# Side-chain replacements in a nanobody against MJ1213

The target is MJ1213, an uncharacterized protein from Methanocaldococcus jannaschii.

Target sequence: MKDRKILNEILSNTINELNLNDKKANIKIKIKPLKRKIASISLTNKTIYINKNILPYLSDEEIRFILAHELLHLKYGKYHINEFEEELLFLFPNKEAILINLINKLHQKK

Starting nanobody, numbered sequentially rather than by an antibody scheme: EVQLVESGGGVVQPGGSLRLSCAASGFKVSLAIMYWYRQAAGIERELIASIDFFDNTDYVDSVKGRFTISRDNSENTMYLQMNSLRAEDTGLYYCAAEVILLRSLEKSDYWGQGTLVTVSS

The two are predicted to dock like this:
């Protein structure tokens, strides 16, 4: 099971990597069951929700990917799709391998 | 936009062969778990074959040894090779995919519209 301190450290590092330090005020991580999503972000609540059912099986790199993915929605919103995808690929050139591992973990469920 | 399009269905005599194709767009078949289903008239859809992203395959007993699921990642297409066809294999054949969408990190299921296979003498 992932330590909350490690999650917050990865979050802080990821905010810095995305140049979001001036927008990151009060971003929190909460763990809860989600039906079909690995994670989501609420801009109203300033909270990233991570799916409780898969978190214990995630590597630190997969957590970094998930947090970066959710934070990029804060950075670009819903209308800057190309910029979102370009920055995600720049940060994670191995994104296909990460996606394969995530699909497998969702499918296998523990 | 995600789309699955089946092809290769038709009329064939008992003992014959057909190869079905499922062309995918909007996702990579290498990043999905892919399925073939069939549906005879008046009956619910039946899962008949699956292939995961490690190429582990599974089949319902009635098609084992006769049907082979495969995929070609370079063509982004899944196949079902059907040999030694029987009258009871007649039905509408659907491909399906279980995918994580990159934009939302959400698991989603997609279905084709089906291709008809008729086995008759």

All structures and binding effects described here are computed predictions, not measurements.

1. The first variant replaces L with V at position 31, in the nanobody's CDR1 loop. The starting design, which serves as the template, has no reliable placement on the target, so L31 has no contacts to describe. The replacement is predicted to be neutral. The shorter hydrophobic side chain leaves the placement uncertain, and the template stays as it is.

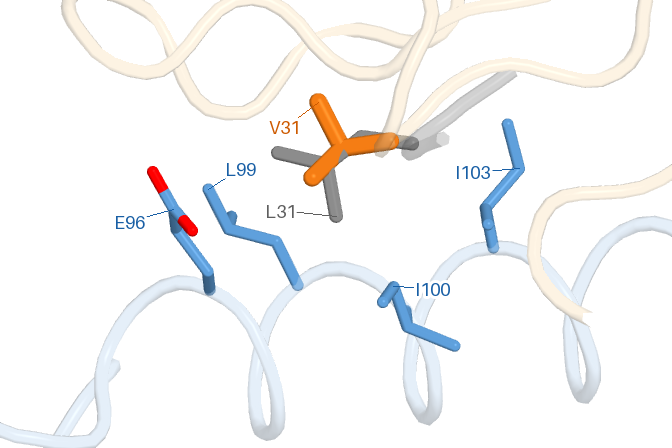
L to V at position 31, with the old side chain in gray, the new one in orange and target residues E96, L99, I100 and I103 in blue. Dashes in these pictures mark polar contacts in a single prediction; the description keeps to bonds found in a majority of the models.

2. In CDR3, K to E at position 107 reverses the charge of a residue whose partners are unknown. This is predicted to be deleterious, and the template keeps K107. The variant has no dependable binding geometry either, so no contact explains why glutamate fares worse.

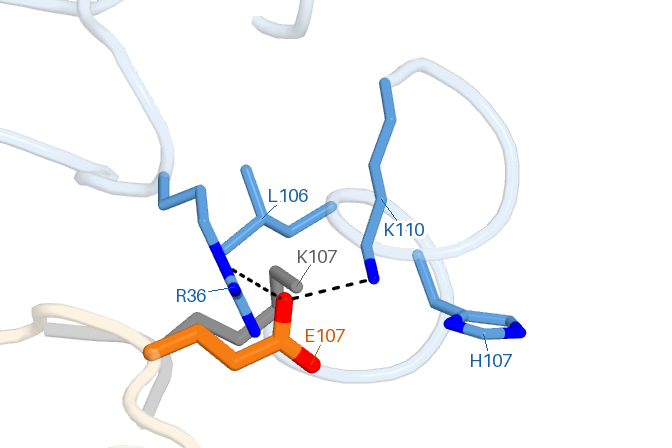
K to E at position 107, with target R36, L106, H107 and K110.

3. Two charged CDR3 residues, neither with assignable contacts, become large aromatics: R to W at position 103 and E to W at position 106. The pair is predicted to be deleterious and is set aside. The extra nonpolar surface does not settle the nanobody onto the target, and the two effects cannot be separated.

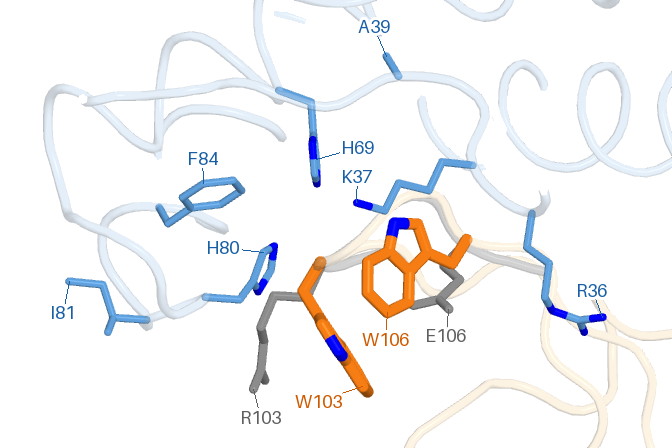
R to W at position 103 and E to W at position 106, with target R36, K37, H69, H80 and F84.

4. I to V at position 100 trims one carbon from a CDR3 side chain with no established partners. The prediction is deleterious, so isoleucine stays. The complex remains poorly defined and offers no structural reason.

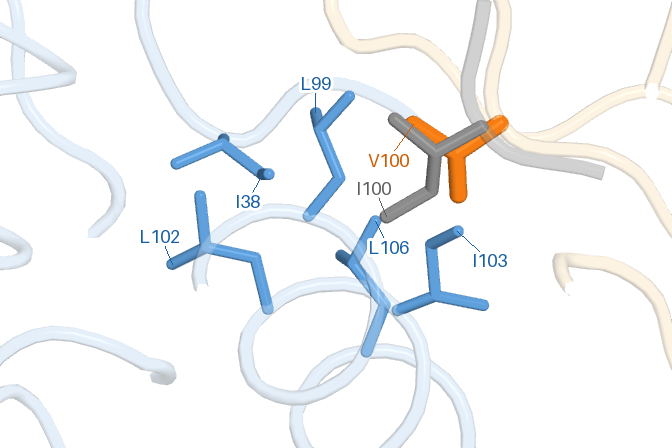
I to V at position 100, with target I38, L99, L102, I103 and L106.

5. Back in CDR1, I to L at position 33 moves the branch point of a side chain whose contacts are likewise unknown. This variant is predicted to be neutral and is not adopted. Its placement is still uncertain, though little change is plausible for two residues so alike in size and hydrophobicity.

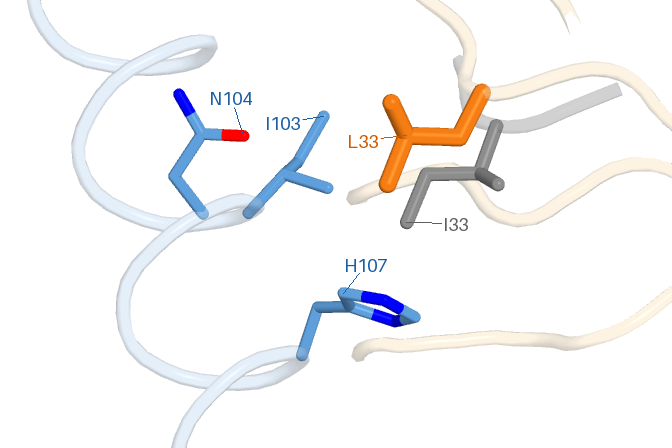
I to L at position 33, with target I103, N104 and H107.

6. Y to L at position 35 removes an aromatic ring and its hydroxyl from the end of CDR1, where no target contact can be assigned. A deleterious effect is predicted, and Y35 remains. The tyrosine might support the nanobody's own loops, but without a trustworthy complex that is only a guess.

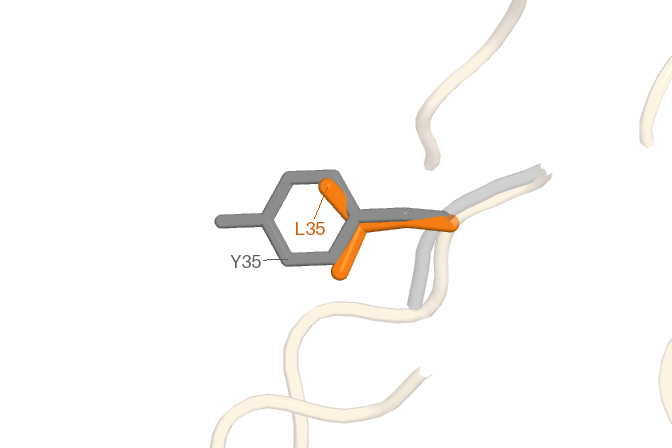
Y to L at position 35, with the old binder overlaid on the new pose and no target residue near enough to draw.

7. Two leucines without defined partners turn polar: L to R at position 31 in CDR1 and L to Q at position 102 in CDR3. Together they are predicted to be neutral, leaving the template unchanged. The nanobody still finds no clear site, so this says little about what either leucine would do in a formed interface.

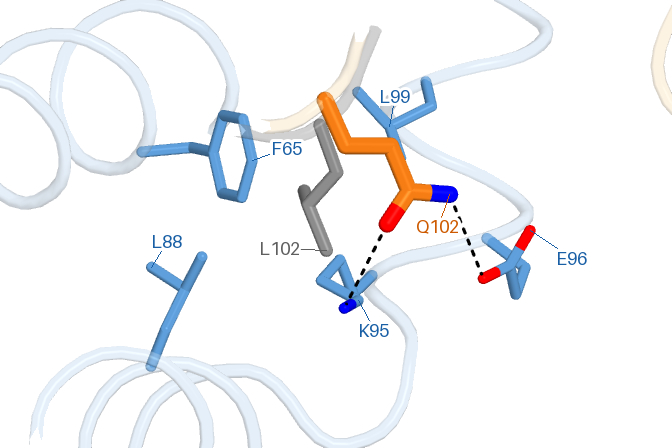
L to Q at position 102, with target F65, L88, K95, E96 and L99.

8. This variant pairs E to W at position 106 with S to E at position 108, both CDR3 sites with unresolved contacts. It is predicted to be deleterious and is dropped. No clear interface emerges to explain the loss. Both variants containing W106 fare worse, but neither tests it alone.

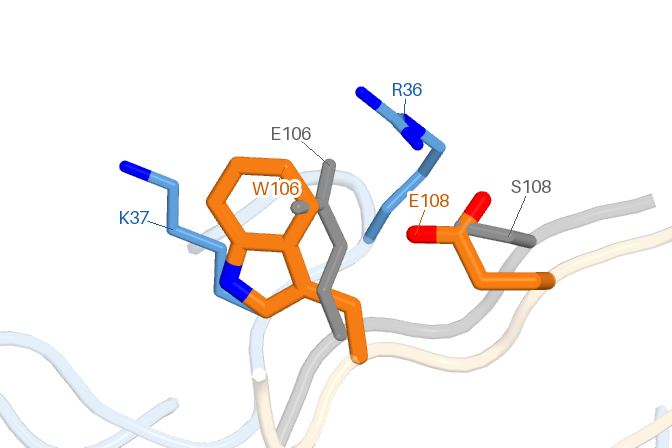
E to W at position 106 and S to E at position 108, with target R36 and K37.

9. K to L at position 107 exchanges the CDR3 lysine, still without known partners, for an uncharged, hydrophobic side chain. The replacement is predicted to be strongly beneficial, and this variant becomes the template. The nanobody now has a well-defined position. Its L107 packs against target R36 and L106, while its backbone hydrogen-bonds to both the backbone and the side chain of R36. Leucine probably suits the nonpolar surface of target L106 and the arginine's carbon stem better than either lysine or glutamate, anchoring the loop where those bonds can form.

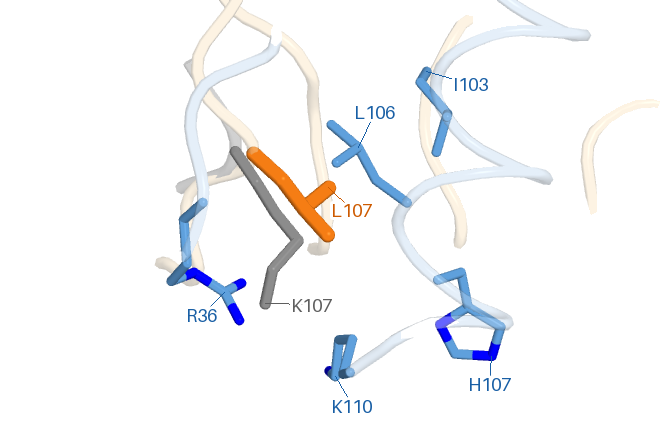
K to L at position 107, with target R36, I103, L106, H107 and K110.

10. Next come F to L at position 53 in CDR2 and I to L at position 100 in CDR3. In the template, F53 rests on target I100, I103 and N104, and the nanobody's I100 touches target L102, I103 and L106. The combination is predicted to be strongly beneficial, and both replacements are carried forward. L53 keeps the same three partners, while L100 lies against target I38 and I103. Nanobody F54 gains contact with target N104, and L107 with target H107. CDR3 also gives up packing from L102 to target L88 and from L105 to target F65, along with the backbone hydrogen bond from R103 to target H69. The leucines may fit the helical surface more comfortably, but neither can be credited alone.

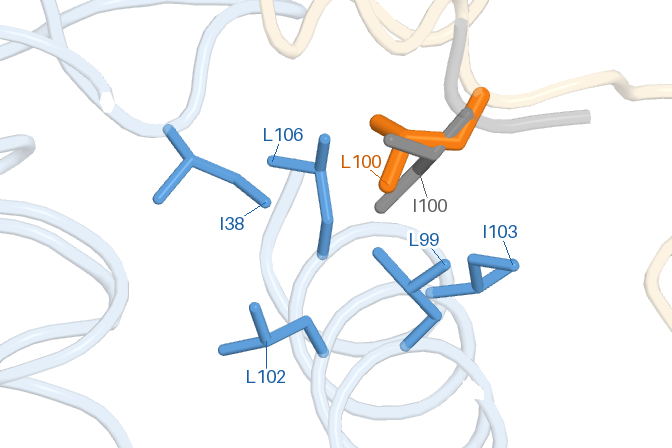
I to L at position 100, with target I38, L99, L102, I103 and L106.

11. L to D at position 107 introduces a short acidic side chain. The template's leucine packs against target L106, H107 and K110 and makes backbone hydrogen bonds with target R36. The change is predicted to be severely deleterious, so L107 stays. With aspartate, the whole nanobody loses its defined placement. Lysine, glutamate and aspartate all leave the complex unresolved, which suggests that this site needs nonpolar packing despite the positive target residues nearby.

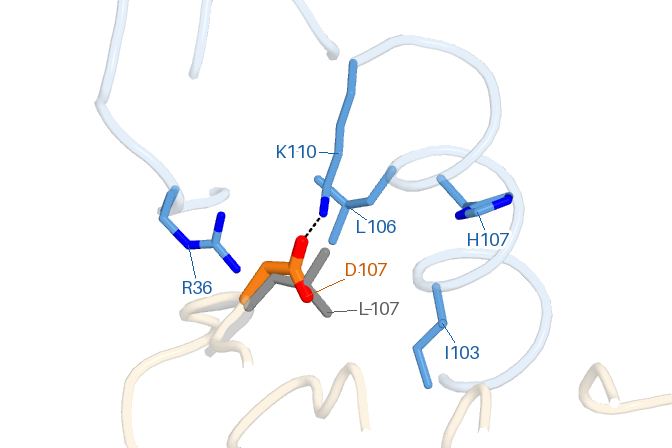
L to D at position 107, with target R36, I103, L106, H107 and K110.

12. L to Q at position 105 alters a CDR3 residue that touches target H69 and shares a backbone-to-backbone hydrogen bond with target I38. The predicted effect is deleterious, and the template keeps leucine. Q105 preserves the backbone bond, packs on I38 and H69, and adds a hydrogen bond to H69. Nanobody R103 picks up target H73, G77 and K78, while L31 loses target E96. The added contacts do not explain the decline; perhaps the new hydrogen bond fails to repay the cost of stripping water from an amide.

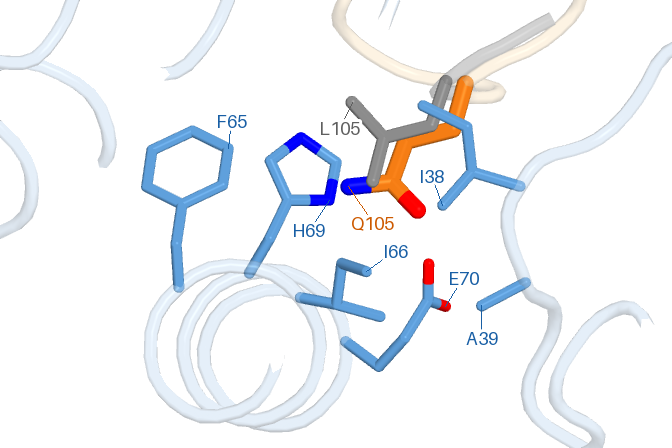
L to Q at position 105, with target I38, A39, F65, H69 and E70.

13. D to W at position 109 puts a bulky aromatic in place of a CDR3 aspartate that forms a salt bridge with target R36. This is predicted to be slightly deleterious and is not kept. Tryptophan only grazes R36, and nanobody L107 loses target K110. Farther along the loop, the L102 backbone bonds to target H80, while R103 meets target Y79 and approaches the like-charged K78. The missing salt bridge is a likely contributor to the small cost.

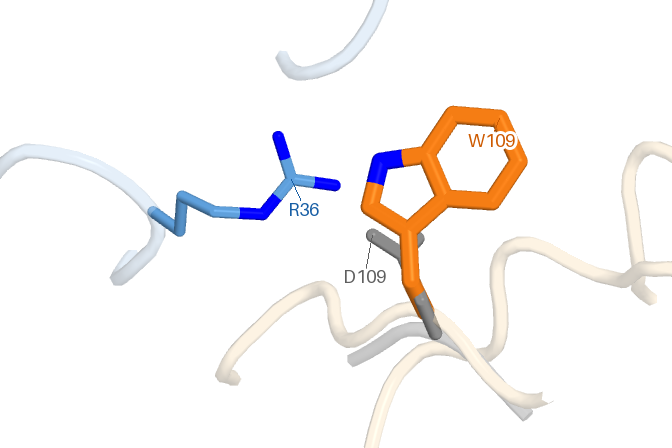
D to W at position 109, with target R36.

14. S to V at position 108 changes a CDR3 residue that only brushes target R36. The replacement is predicted to be beneficial and joins the template. Valine has equally little contact with R36, but nanobody L102 regains its packing on target L88, and the R103 backbone again bonds to target H69. The benefit may therefore be indirect: beta-branched valine favors an extended backbone and could steady the loop.

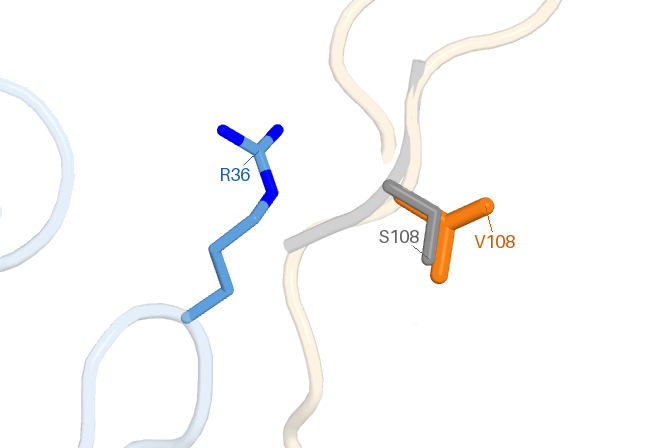
S to V at position 108, with target R36.

15. L to V at position 53 is combined with R to E at position 103. L53 covers target I100, I103 and N104, while R103 leans on target H73 and hydrogen-bonds through its backbone to H69 and H73. The pair is predicted to be slightly deleterious, so the template stands. The shorter V53 no longer reaches N104. E103 retains the H73 bond, loses the one to H69, and packs and hydrogen-bonds with target H80. Nanobody L102 also bonds to H80 but leaves target L88, and E98 loses its salt bridge with target R36. These losses may just outweigh the gains, though neither replacement is isolated.

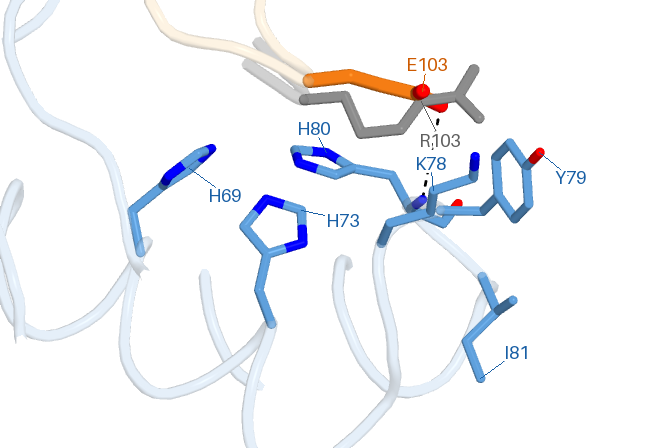
R to E at position 103, with target H69, H73, K78 and H80.

16. S to T at position 104 adds a methyl group to a CDR3 serine in marginal contact with target K37, A39 and H69. The prediction is neutral, and serine is retained. Threonine just skims A39 and H69, suggesting that neither small side chain contributes much here.

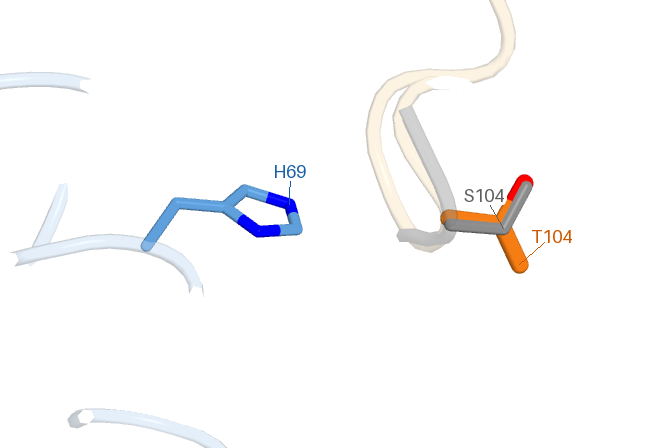
S to T at position 104, with target H69.

17. Threonine enters two loops, through I to T at position 33 and R to T at position 103. I33 packs on target H107, and R103 has its contacts with target H69 and H73. This variant is predicted to be strongly deleterious and is discarded. T33 still touches H107 and adds a hydrogen bond to it. T103 keeps the backbone bond to H73, loses the one to H69, and packs on target H80. Nanobody L102 trades target L88 and L99 for H80, L53 loses target N104, and L107 gains packing on target R36. Drawing L102 away from its hydrophobic partners may account for much of the cost, but either replacement could be responsible.

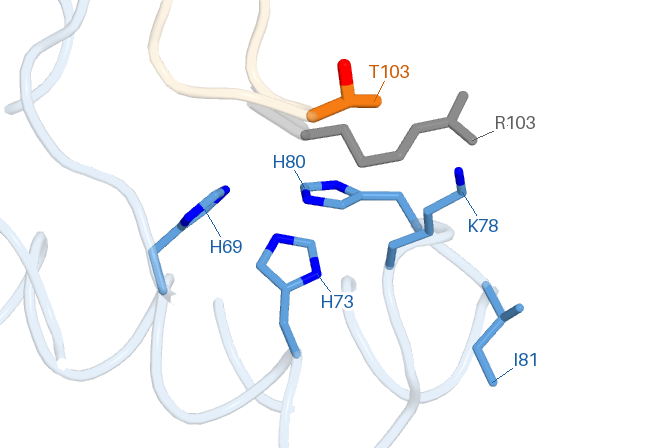
R to T at position 103, with target H69, H73, K78, H80 and I81.

The best design overall is variant 14, which carries F to L at position 53, I to L at position 100, K to L at position 107 and S to V at position 108. It has a confidently modelled interface and is predicted to bind far better than the starting nanobody.

Final sequence: EVQLVESGGGVVQPGGSLRLSCAASGFKVSLAIMYWYRQAAGIERELIASIDLFDNTDYVDSVKGRFTISRDNSENTMYLQMNSLRAEDTGLYYCAAEVLLLRSLELVDYWGQGTLVTVSS

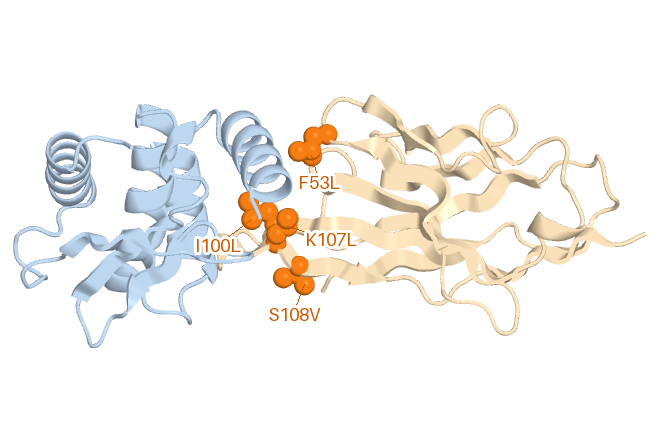
The final complex, with the target in pale blue, the nanobody in pale orange and the side chains that differ from the start as orange spheres.

Against MJ1213, the predictions favor a CDR3 that combines backbone hydrogen bonds with medium-sized hydrophobic side chains. The clearest case is leucine at position 107, which packs on target L106, H107 and K110 while its backbone pairs with R36. Nanobody L105 pairs similarly with target I38, L100 spans target I38 and I103, and L102 reaches target L88, K95 and L99. The R103 backbone holds target H69 and H73, and valine at position 108 seems to support the loop indirectly.

The other loops supply mostly nonpolar cover for the target helix running from E96 to H107, using L31, I33, L53 and F54, although the preference at position 53 rests on paired replacements. Complementary charges complete the modelled interface: nanobody K28 meets target E96, E98 meets target R36 and K110, and D109 meets R36. Of these, only D109 is varied, with a slight cost on replacement.

Above all, the predictions disfavor a charged side chain at position 107. They also weigh heavily against threonine at positions 33 and 103 together, and plainly against glutamine at position 105. Both of those variants make new hydrogen bonds and still fare worse, so extra polar contacts appear to be a poor substitute for well-placed hydrophobic side chains on this surface.